# Side-chain replacements in a nanobody against glutamate racemase

The target is bacterial glutamate racemase.

Target sequence: MNEFPIGIFDSGVGGLTILNSISKVLPNENIIYLSDNINSPYGEKSNQKIEKICYHNSNFLIQKKCKLIVVACNTATTNCINKLRLDFKVPFVGVEPAIKPASFKTKSGKIGVLATTGTLKSKLFNITSNKHTNDISVIEENADELVKLIECGIFEGEKLNSVLIRHLKPMIKMGIDQLVLGCTHFPLISREIKKILPKEINVLESSKAVATQTKAIIEKFNFMNPSGSGKKVFYCNGSTKTLNKILNHKFDVIKI

Starting nanobody (both chains are numbered sequentially): QVQLVESGGGLVQAGGSLRLSCAASGFTFSAGNMHWYRQAPGKEREWVAAIRARGHKTHYADSVKGRFTISRDNAKNTVYLQMNSLKPEDTAVYYCNVRIIDEFDEVYQYWGQGTQVTVSS

A model of the two together, with the target as the first chain:
Amino acid sequence: MNEFPIGIFDSGVGGLTILNSISKVLPNENIIYLSDNINSPYGEKSNQKIEKICYHNSNFLIQKKCKLIVVACNTATTNCINKLRLDFKVPFVGVEPAIKPASFKTKSGKIGVLATTGTLKSKLFNITSNKHTNDISVIEENADELVKLIECGIFEGEKLNSVLIRHLKPMIKMGIDQLVLGCTHFPLISREIKKILPKEINVLESSKAVATQTKAIIEKFNFMNPSGSGKKVFYCNGSTKTLNKILNHKFDVIKI
Amino acid sequence: QVQLVESGGGLVQAGGSLRLSCAASGFTFSAGNMHWYRQAPGKEREWVAAIRARGHKTHYADSVKGRFTISRDNAKNTVYLQMNSLKPEDTAVYYCNVRIIDEFDEVYQYWGQGTQVTVSS
Repeated sequence: MNEFPIGIFDSGVGGLTILNSISKVLPNENIIYLSDNINSPYGEKSNQKIEKICYHNSNFLIQKKCKLIVVACNTATTNCINKLRLDFKVPFVGVEPAIKPASFKTKSGKIGVLATTGTLKSKLFNITSNKHTNDISVIEENADELVKLIECGIFEGEKLNSVLIRHLKPMIKMGIDQLVLGCTHFPLISREIKKILPKEINVLESSKAVATQTKAIIEKFNFMNPSGSGKKVFYCNGSTKTLNKILNHKFDVIKI
Repeated sequence: QVQLVESGGGLVQAGGSLRLSCAASGFTFSAGNMHWYRQAPGKEREWVAAIRARGHKTHYADSVKGRFTISRDNAKNTVYLQMNSLKPEDTAVYYCNVRIIDEFDEVYQYWGQGTQVTVSS
């Protein structure tokens, strides 16, 4: 069991931010990454469709003998993680927007959340947010179009910046001092986001917390693989173009 | 171990006042964000007031704004809720709550056992 890989799935390239953070804290663990490109993006799909997708991807990773599955998508996590945990026998780790630390750290009492439609409308997201934001204002921005740009390989430039300004400017005017990146795709453009934001606005994302939680669960179940080589295997069921671009063509992506 | 002990509850006539106290231990008190919640019979627990760790920013639910005042004394590790102009609908068990963040940005919550406030008409 300890020699078996950690499985990660995402709708596309957003889960790479999670893979990188996990690799830093668990450098010897072997990782299987599934880019479910044919179903990208998840953020606009119905709950029923996302559930079917999550089951299919989880079964794929189980058949690859993954000992733990990371749902490296905020939309998939907030809509599916509880049901996946009930129906599968391996541990699941999800990605939650960093609402709790943002709510704790805010001095202005106003935080911004940049996320997909599916995340913002989910029951789990709203329950968690309401528990931690009684004394603050939460300004939400639906950024489905940013996910689309990122999946098309657009990480900089005028087109991206104009979309970013449209979403960020209203939140800046309202006086946020914490911005939550509520999608695993958004850290891929965090440099461009930070160029637009006043320096007083702190940017929060979840990849380090997910990596820490993954390590804690691996330790809890005695699943550590100290003799592992840190091998990474990438699967994609659609276009590999953006995935290969981010990987600098250093890995073979297995098309399925 | 984090401990929160509420006191100062009791029976009071409408229009009256009470001062609740919450004695805290087991953490760096000046680093905690302190809250009061209340729960009336048959209802869900609701948030009442907050005072942030840096001491001077306070927040209130609309139903208590102008009547309730939250304060803290870092030297005594105590948070207070001064409740004025009490109404029968303020009848509830009042709970002290603290939120603490660790070096990994994980936020923990701790609760007291509560103190009963009863406002008669």

Every structure and outcome here is a computational prediction, and none is a laboratory measurement.

## Design 1: Asp105 to Asn and Val107 to Tyr

If the nanobody's Asp105 is changed to Asn and Val107 to Tyr, both in CDR3, binding is likely to be poorer. In the starting design, our first baseline, Asp105 rests on the target's Pro101 and forms a salt bridge with its Lys105. Val107 lies against target Lys100, Pro101 and Phe104.

The variant cannot be placed reliably on the target. Asn removes a charge and Tyr adds bulk, and either could be responsible. The baseline is retained.

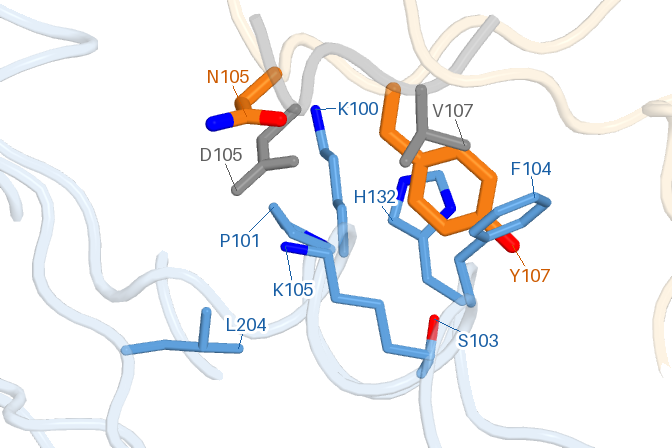
Asp105 to Asn and Val107 to Tyr near target Lys100, Pro101, Phe104 and Lys105, with old side chains in gray, new ones in orange and target residues in blue. Only one of the repeated predictions is pictured each time, with dashes for its possible hydrogen bonds; some don't hold up in repeat predictions, and the text doesn't count them.

## Design 2: Arg52 to Glu

Applied to CDR2, Arg52 to Glu is predicted to be detrimental to binding. The arginine donates hydrogen bonds to the target backbone at Ser103 and Phe104 and pairs with target Asp135. Glutamate cannot donate those bonds and would face a like charge, which may explain why no dependable complex emerges. Arg52 stays.

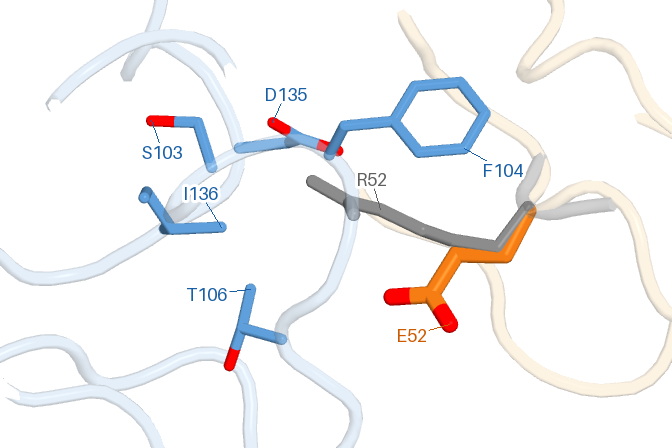
Arg52 to Glu, laid onto the baseline pose, beside target Ser103, Phe104 and Asp135.

## Design 3: Ile100 to Ser and Asp105 to Glu

Predicted affinity following Ile100 to Ser and Asp105 to Glu, both in CDR3, turns out lower. Ile100 only grazes target Phe104, whereas Asp105 makes the salt bridge to target Lys105. The variant's binding position is uncertain. Glu keeps the charge but carries it one carbon farther out, so geometry may matter, although the serine could also be at fault. Neither replacement is kept.

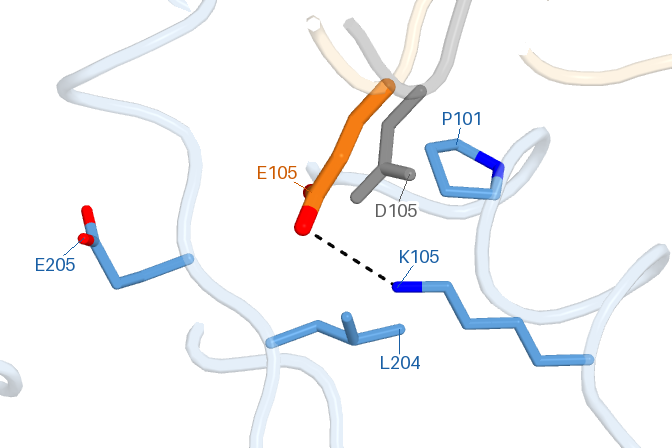
Asp105 to Glu near target Pro101 and Lys105.

## Design 4: Asn33 to His and Ile100 to Thr

The variant with Asn33 to His in CDR1 and Ile100 to Thr in CDR3 is expected to gain substantial affinity. Asn33 simply packs against target Phe104. His33 preserves that packing and adds a hydrogen bond to the same residue's backbone, while Thr100 touches Phe104 as lightly as Ile did.

Histidine offers both a flat ring and polar nitrogens, a plausible match for an aromatic residue with an accessible backbone. The gain nevertheless belongs to the pair, since neither replacement is tested alone. This design becomes the baseline.

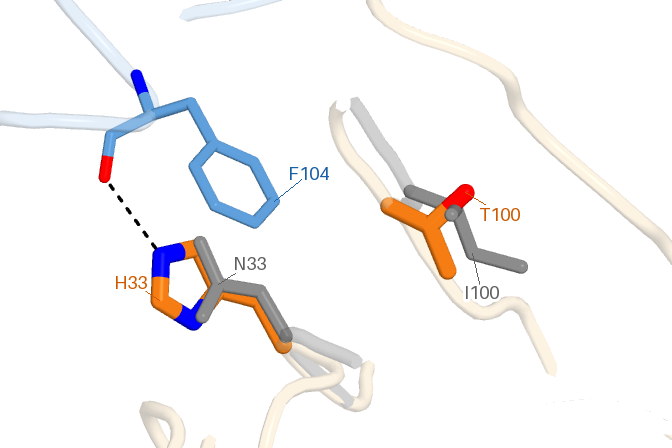
Asn33 to His and Ile100 to Thr around target Phe104.

## Design 5: Arg54 to Gly

Here Arg54 to Gly is modeled in CDR2, and it appears to enhance binding. Neither residue makes a lasting contact with the target, so the contacts do not explain the gain. Glycine may ease the turn of the loop, or shedding a positive charge may help near a lysine-rich surface. Gly54 joins the baseline.

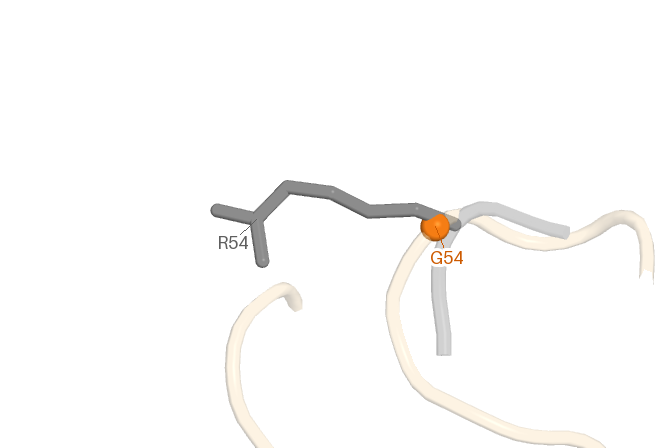
Arg54 to Gly, with no target residue close enough to be drawn.

## Design 6: Asp105 to Ser

The model suggests that Asp105 to Ser leaves affinity lower than before. The CDR3 serine still hydrogen bonds to target Lys105, but the salt bridge and the packing on target Pro101 are gone. Elsewhere, the nanobody's Arg52 gains packing against target Asp135, without offsetting the loss.

Because this replacement is made alone, it gives direct evidence that Asp is preferred. A neutral hydroxyl is probably a weaker partner for lysine than a carboxylate is. Asp105 is retained.

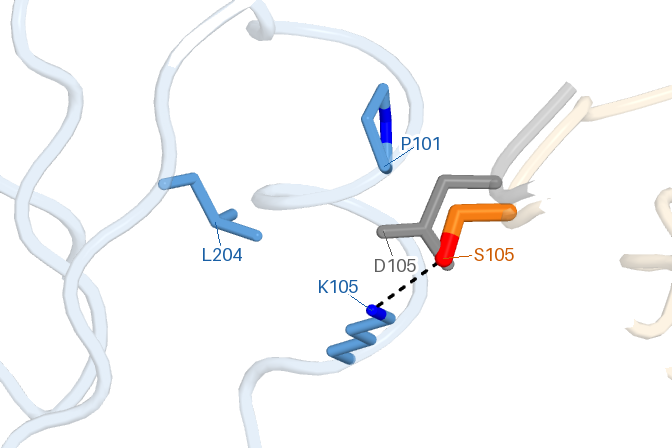
Asp105 to Ser beside target Pro101 and Lys105.

## Design 7: His33 to Tyr and Asp105 to Leu

If His33 in CDR1 becomes Tyr and Asp105 in CDR3 becomes Leu, binding is likely to be much poorer. The baseline uses these positions for a backbone hydrogen bond to target Phe104 and the salt bridge to target Lys105. Leu cannot pair with a charge, and Tyr places its polar group farther out than His does. These are plausible causes, but the variant yields no trustworthy pose in which to examine them. The baseline stands.

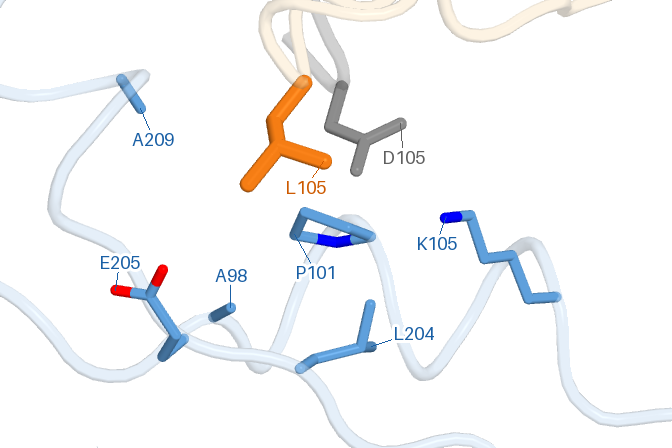
Asp105 to Leu near target Pro101, Lys105 and Leu204.

## Design 8: Ala31 to Val

In CDR1, Ala31 to Val is predicted to be detrimental to binding. Both side chains make only marginal contact with target Phe104, so the interface offers no clear explanation. The larger residue gains no packing and may suit the loop less well. Ala31 stays.

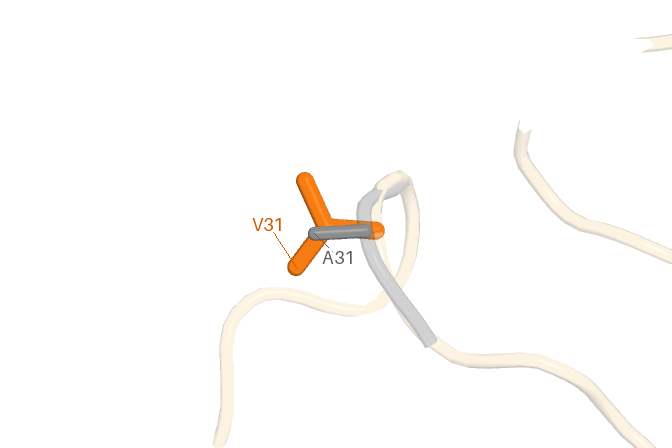
Ala31 to Val, with no target residue near enough to appear.

## Design 9: Lys57 to Arg and Thr100 to Tyr

Computed affinity after Lys57 to Arg in CDR2 and Thr100 to Tyr in CDR3 comes out lower. Lys57 hydrogen bonds to the backbone of target Lys107. Arg57 loses that bond and merely brushes target Lys107, Ser108 and Gly109. Tyr100, despite its size, stays as peripheral to target Phe104 as Thr was.

The lost hydrogen bond is the most visible cost, though the two replacements cannot be separated. Both are discarded.

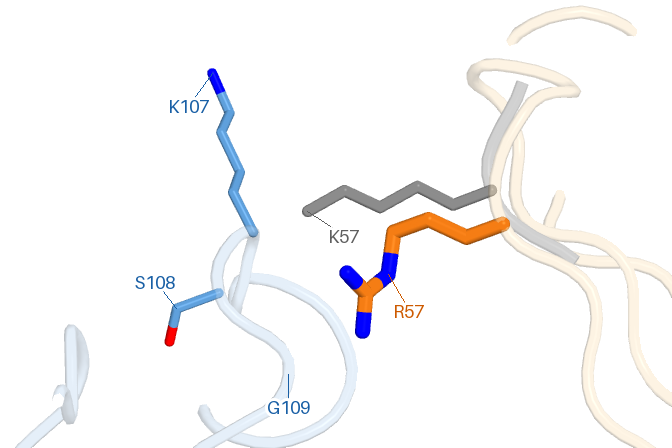
Lys57 to Arg beside target Lys107, Ser108 and Gly109.

## Design 10: Arg52 to Lys

The Arg52 to Lys variant is expected to lose a great deal of affinity. In the current baseline, this CDR2 arginine bonds to the target backbone at Ser103, Phe104 and Thr106 while pairing with target Asp135. With lysine, the model finds no convincing arrangement of the two proteins.

Positive charge alone appears insufficient. Arginine's broad guanidinium group can serve several acceptors at once, in a geometry that lysine's single amino group probably cannot reproduce. Arg52 remains.

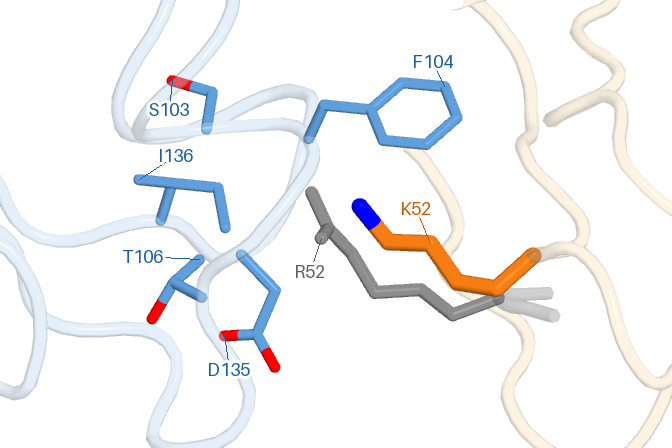
Arg52 to Lys among target Ser103, Phe104, Thr106 and Asp135.

## Design 11: Arg52 to Tyr

Modeled at the same position, Arg52 to Tyr appears to impair binding severely. Again the complex is not reliably placed. Tyrosine has one hydroxyl and no charge with which to replace the backbone bonds and the salt bridge to target Asp135. Taken together, the Glu, Lys and Tyr variants suggest that the site needs both the charge and the multiple donors of arginine. The baseline is unchanged.

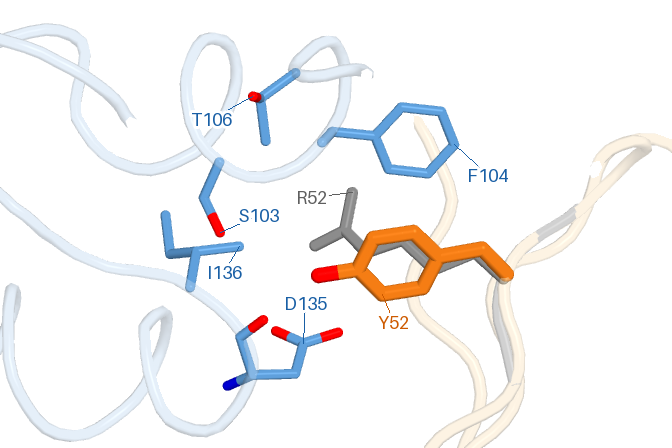
Arg52 to Tyr, superimposed on the baseline pose, near target Ser103, Phe104, Thr106 and Asp135.

## Design 12: His35 to Tyr and Ala50 to Gly

The model suggests that His35 to Tyr in CDR1, together with Ala50 to Gly in CDR2, leaves affinity higher than before. His35 scarcely reaches target Asp135, whereas the longer Tyr35 packs against it and forms a hydrogen bond. Ala50 had packed on that same aspartate, and Gly50 gives up the contact.

A tyrosine hydroxyl is a good donor to a carboxylate, and removing the alanine methyl group may make room for the ring. That cooperation is an inference, as the replacements are only tested together. Both enter the baseline.

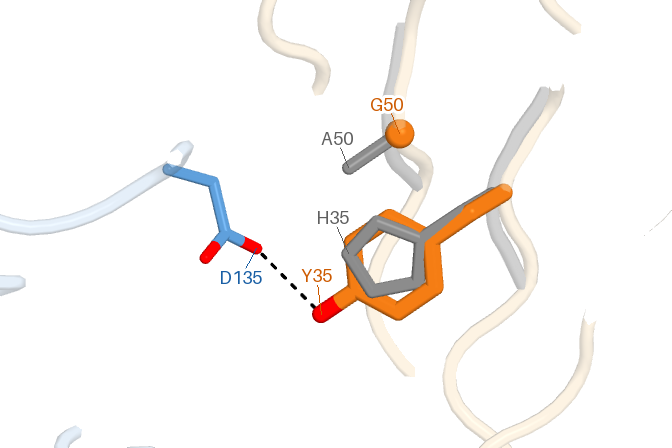
His35 to Tyr and Ala50 to Gly around target Asp135.

## Design 13: Glu106 to Tyr and Val107 to Ser

If Glu106 is replaced by Tyr and Val107 by Ser in CDR3, binding is likely to be far poorer. Glu106 has no stable target contact, but Val107 packs on target Lys100 and Pro101. Serine offers little nonpolar surface for the proline ring or the lysine's carbon chain, and losing Glu removes a negative charge near a basic surface. With the variant's pose unresolved, either explanation remains possible. Neither replacement is carried forward.

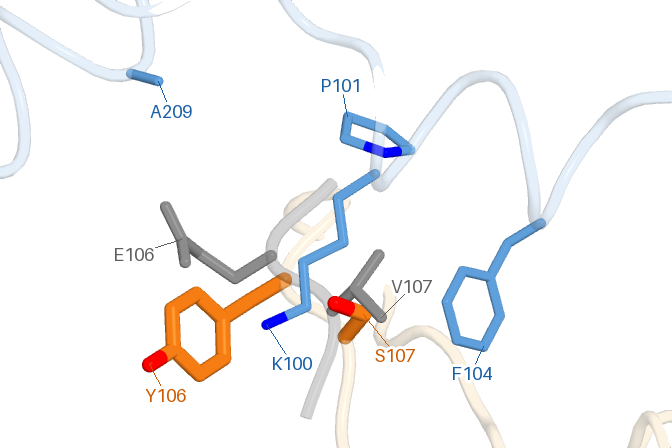
Glu106 to Tyr and Val107 to Ser near target Lys100, Pro101 and Phe104.

## Design 14: Ala31 to Lys and Glu106 to Ile

Applied together, Ala31 to Lys in CDR1 and Glu106 to Ile in CDR3 are predicted to be strongly detrimental. Position 31 still only skims target Phe104, and Ile106 picks up a faint contact with target Thr212 where Glu had no steady partner.

These small differences do not account for so large a loss. Both replacements make the nanobody more positive, which may be unfavorable near the target's lysines. The baseline is kept.

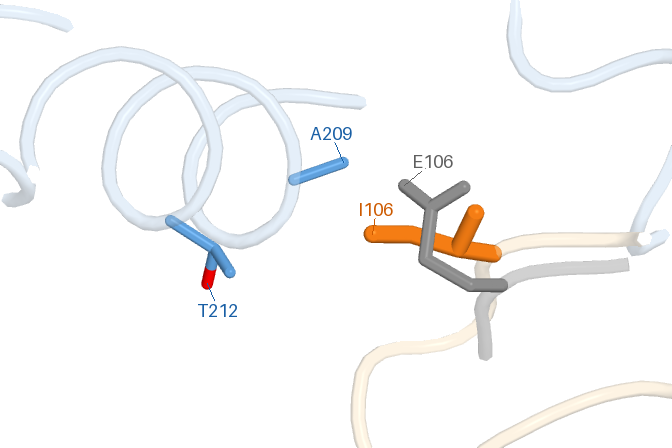
Glu106 to Ile near target Ala209 and Thr212.

## Design 15: His33 to Asn and Asp105 to Tyr

Predicted affinity following His33 to Asn in CDR1 and Asp105 to Tyr in CDR3 is much lower. The first restores the starting residue, which packed on target Phe104 without the histidine's backbone hydrogen bond. The second removes the charge that pairs with target Lys105. No credible pose is obtained, consistent with weakening two polar attachments at once, though their shares are unknown. His33 and Asp105 stay.

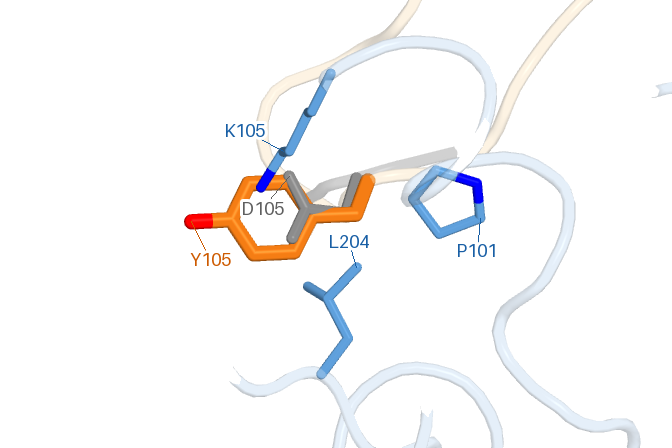
Asp105 to Tyr, placed on the baseline pose, beside target Pro101 and Lys105.

## Design 16: Tyr35 to Arg and Arg99 to Ile

The variant with Tyr35 to Arg in CDR1 and Arg99 to Ile in CDR3 is expected to lose much of its affinity. Arg35 might seem a natural partner for target Asp135, yet it makes no persistent contact, and the tyrosine's hydrogen bond and packing disappear. Ile99 still packs on target Phe104 but cannot make the arginine's hydrogen bond to the backbone of target Lys131.

Complementary charge presumably helps little unless the side chain is positioned to use it. Both replacements are set aside.

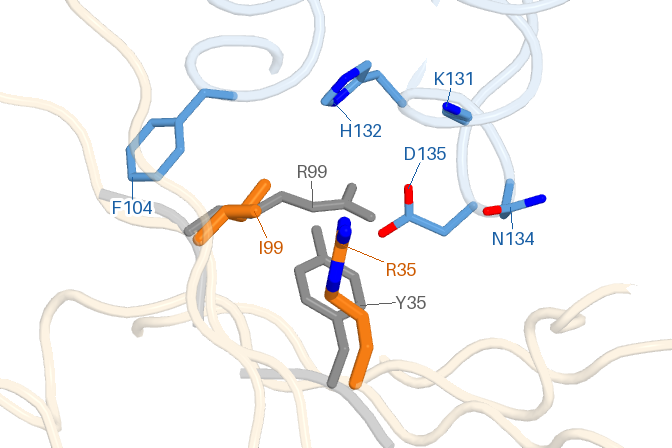
Tyr35 to Arg and Arg99 to Ile near target Phe104, Lys131 and Asp135.

## Design 17: Gln109 to Asp

Modeled in CDR3, Gln109 to Asp appears to enhance binding. Both residues only lightly touch target His132, so no new contact explains the improvement. A negative charge may be favored at longer range by nearby basic residues such as target Lys131. Asp109 is carried forward.

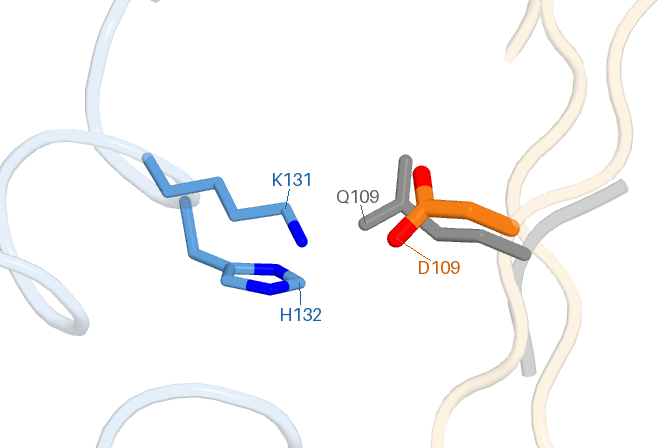
Gln109 to Asp near target Lys131 and His132.

## The resulting nanobody

Design 17 is the best overall, with a confidently modeled interface and predicted binding far better than at the start. It carries Asn33 to His, His35 to Tyr, Ala50 to Gly, Arg54 to Gly, Ile100 to Thr and Gln109 to Asp.

Final sequence: QVQLVESGGGLVQAGGSLRLSCAASGFTFSAGHMYWYRQAPGKEREWVAGIRAGGHKTHYADSVKGRFTISRDNAKNTVYLQMNSLKPEDTAVYYCNVRTIDEFDEVYDYWGQGTQVTVSS

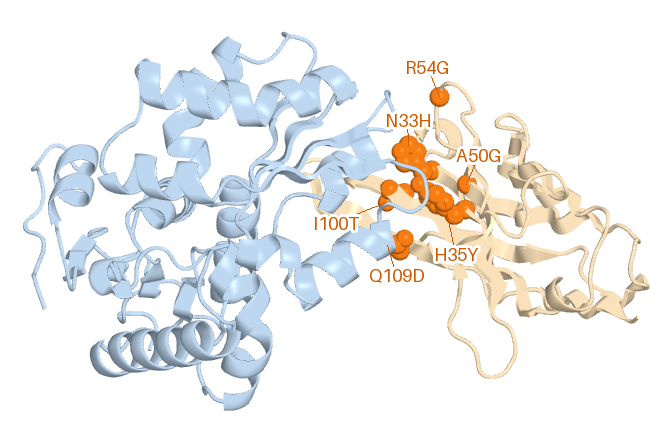
The final complex, with the target in pale blue, the nanobody in pale orange and side chains that differ from the start as orange spheres.

## What the target wants from a binder

The predictions favor an interface built around target Phe104 and Asp135. The best-supported requirement is arginine at nanobody position 52, which links the backbone of one to the carboxylate of the other. His33, Arg99 and Ile101 of the nanobody pack around Phe104, with His33 and Arg99 also bonding to target backbone. Asp135 is met by the nanobody's Tyr35, favored in combination with Gly50, and by His59, while framework Trp47 rests on target Asn134. Ile101, His59 and Trp47 are never varied, so their roles rest on the modeled contacts alone.

Toward the edges, the predictions favor a short acidic side chain at nanobody position 105 to pair with target Lys105, a compact nonpolar one at 107 against target Lys100 and Pro101, and lysine at 57 to reach the backbone of target Lys107. The evidence for positions 107 and 57 comes only from paired replacements. Gly54 and Asp109 also help without adding contacts, and each makes the nanobody less positive.

The changes to avoid are replacing Arg52 or Asp105, even with a residue of the same charge, enlarging Ala31, and giving up hydrogen bonds to the target backbone. More tentatively, the predictions also disfavor extra positive charge at the rim of the interface.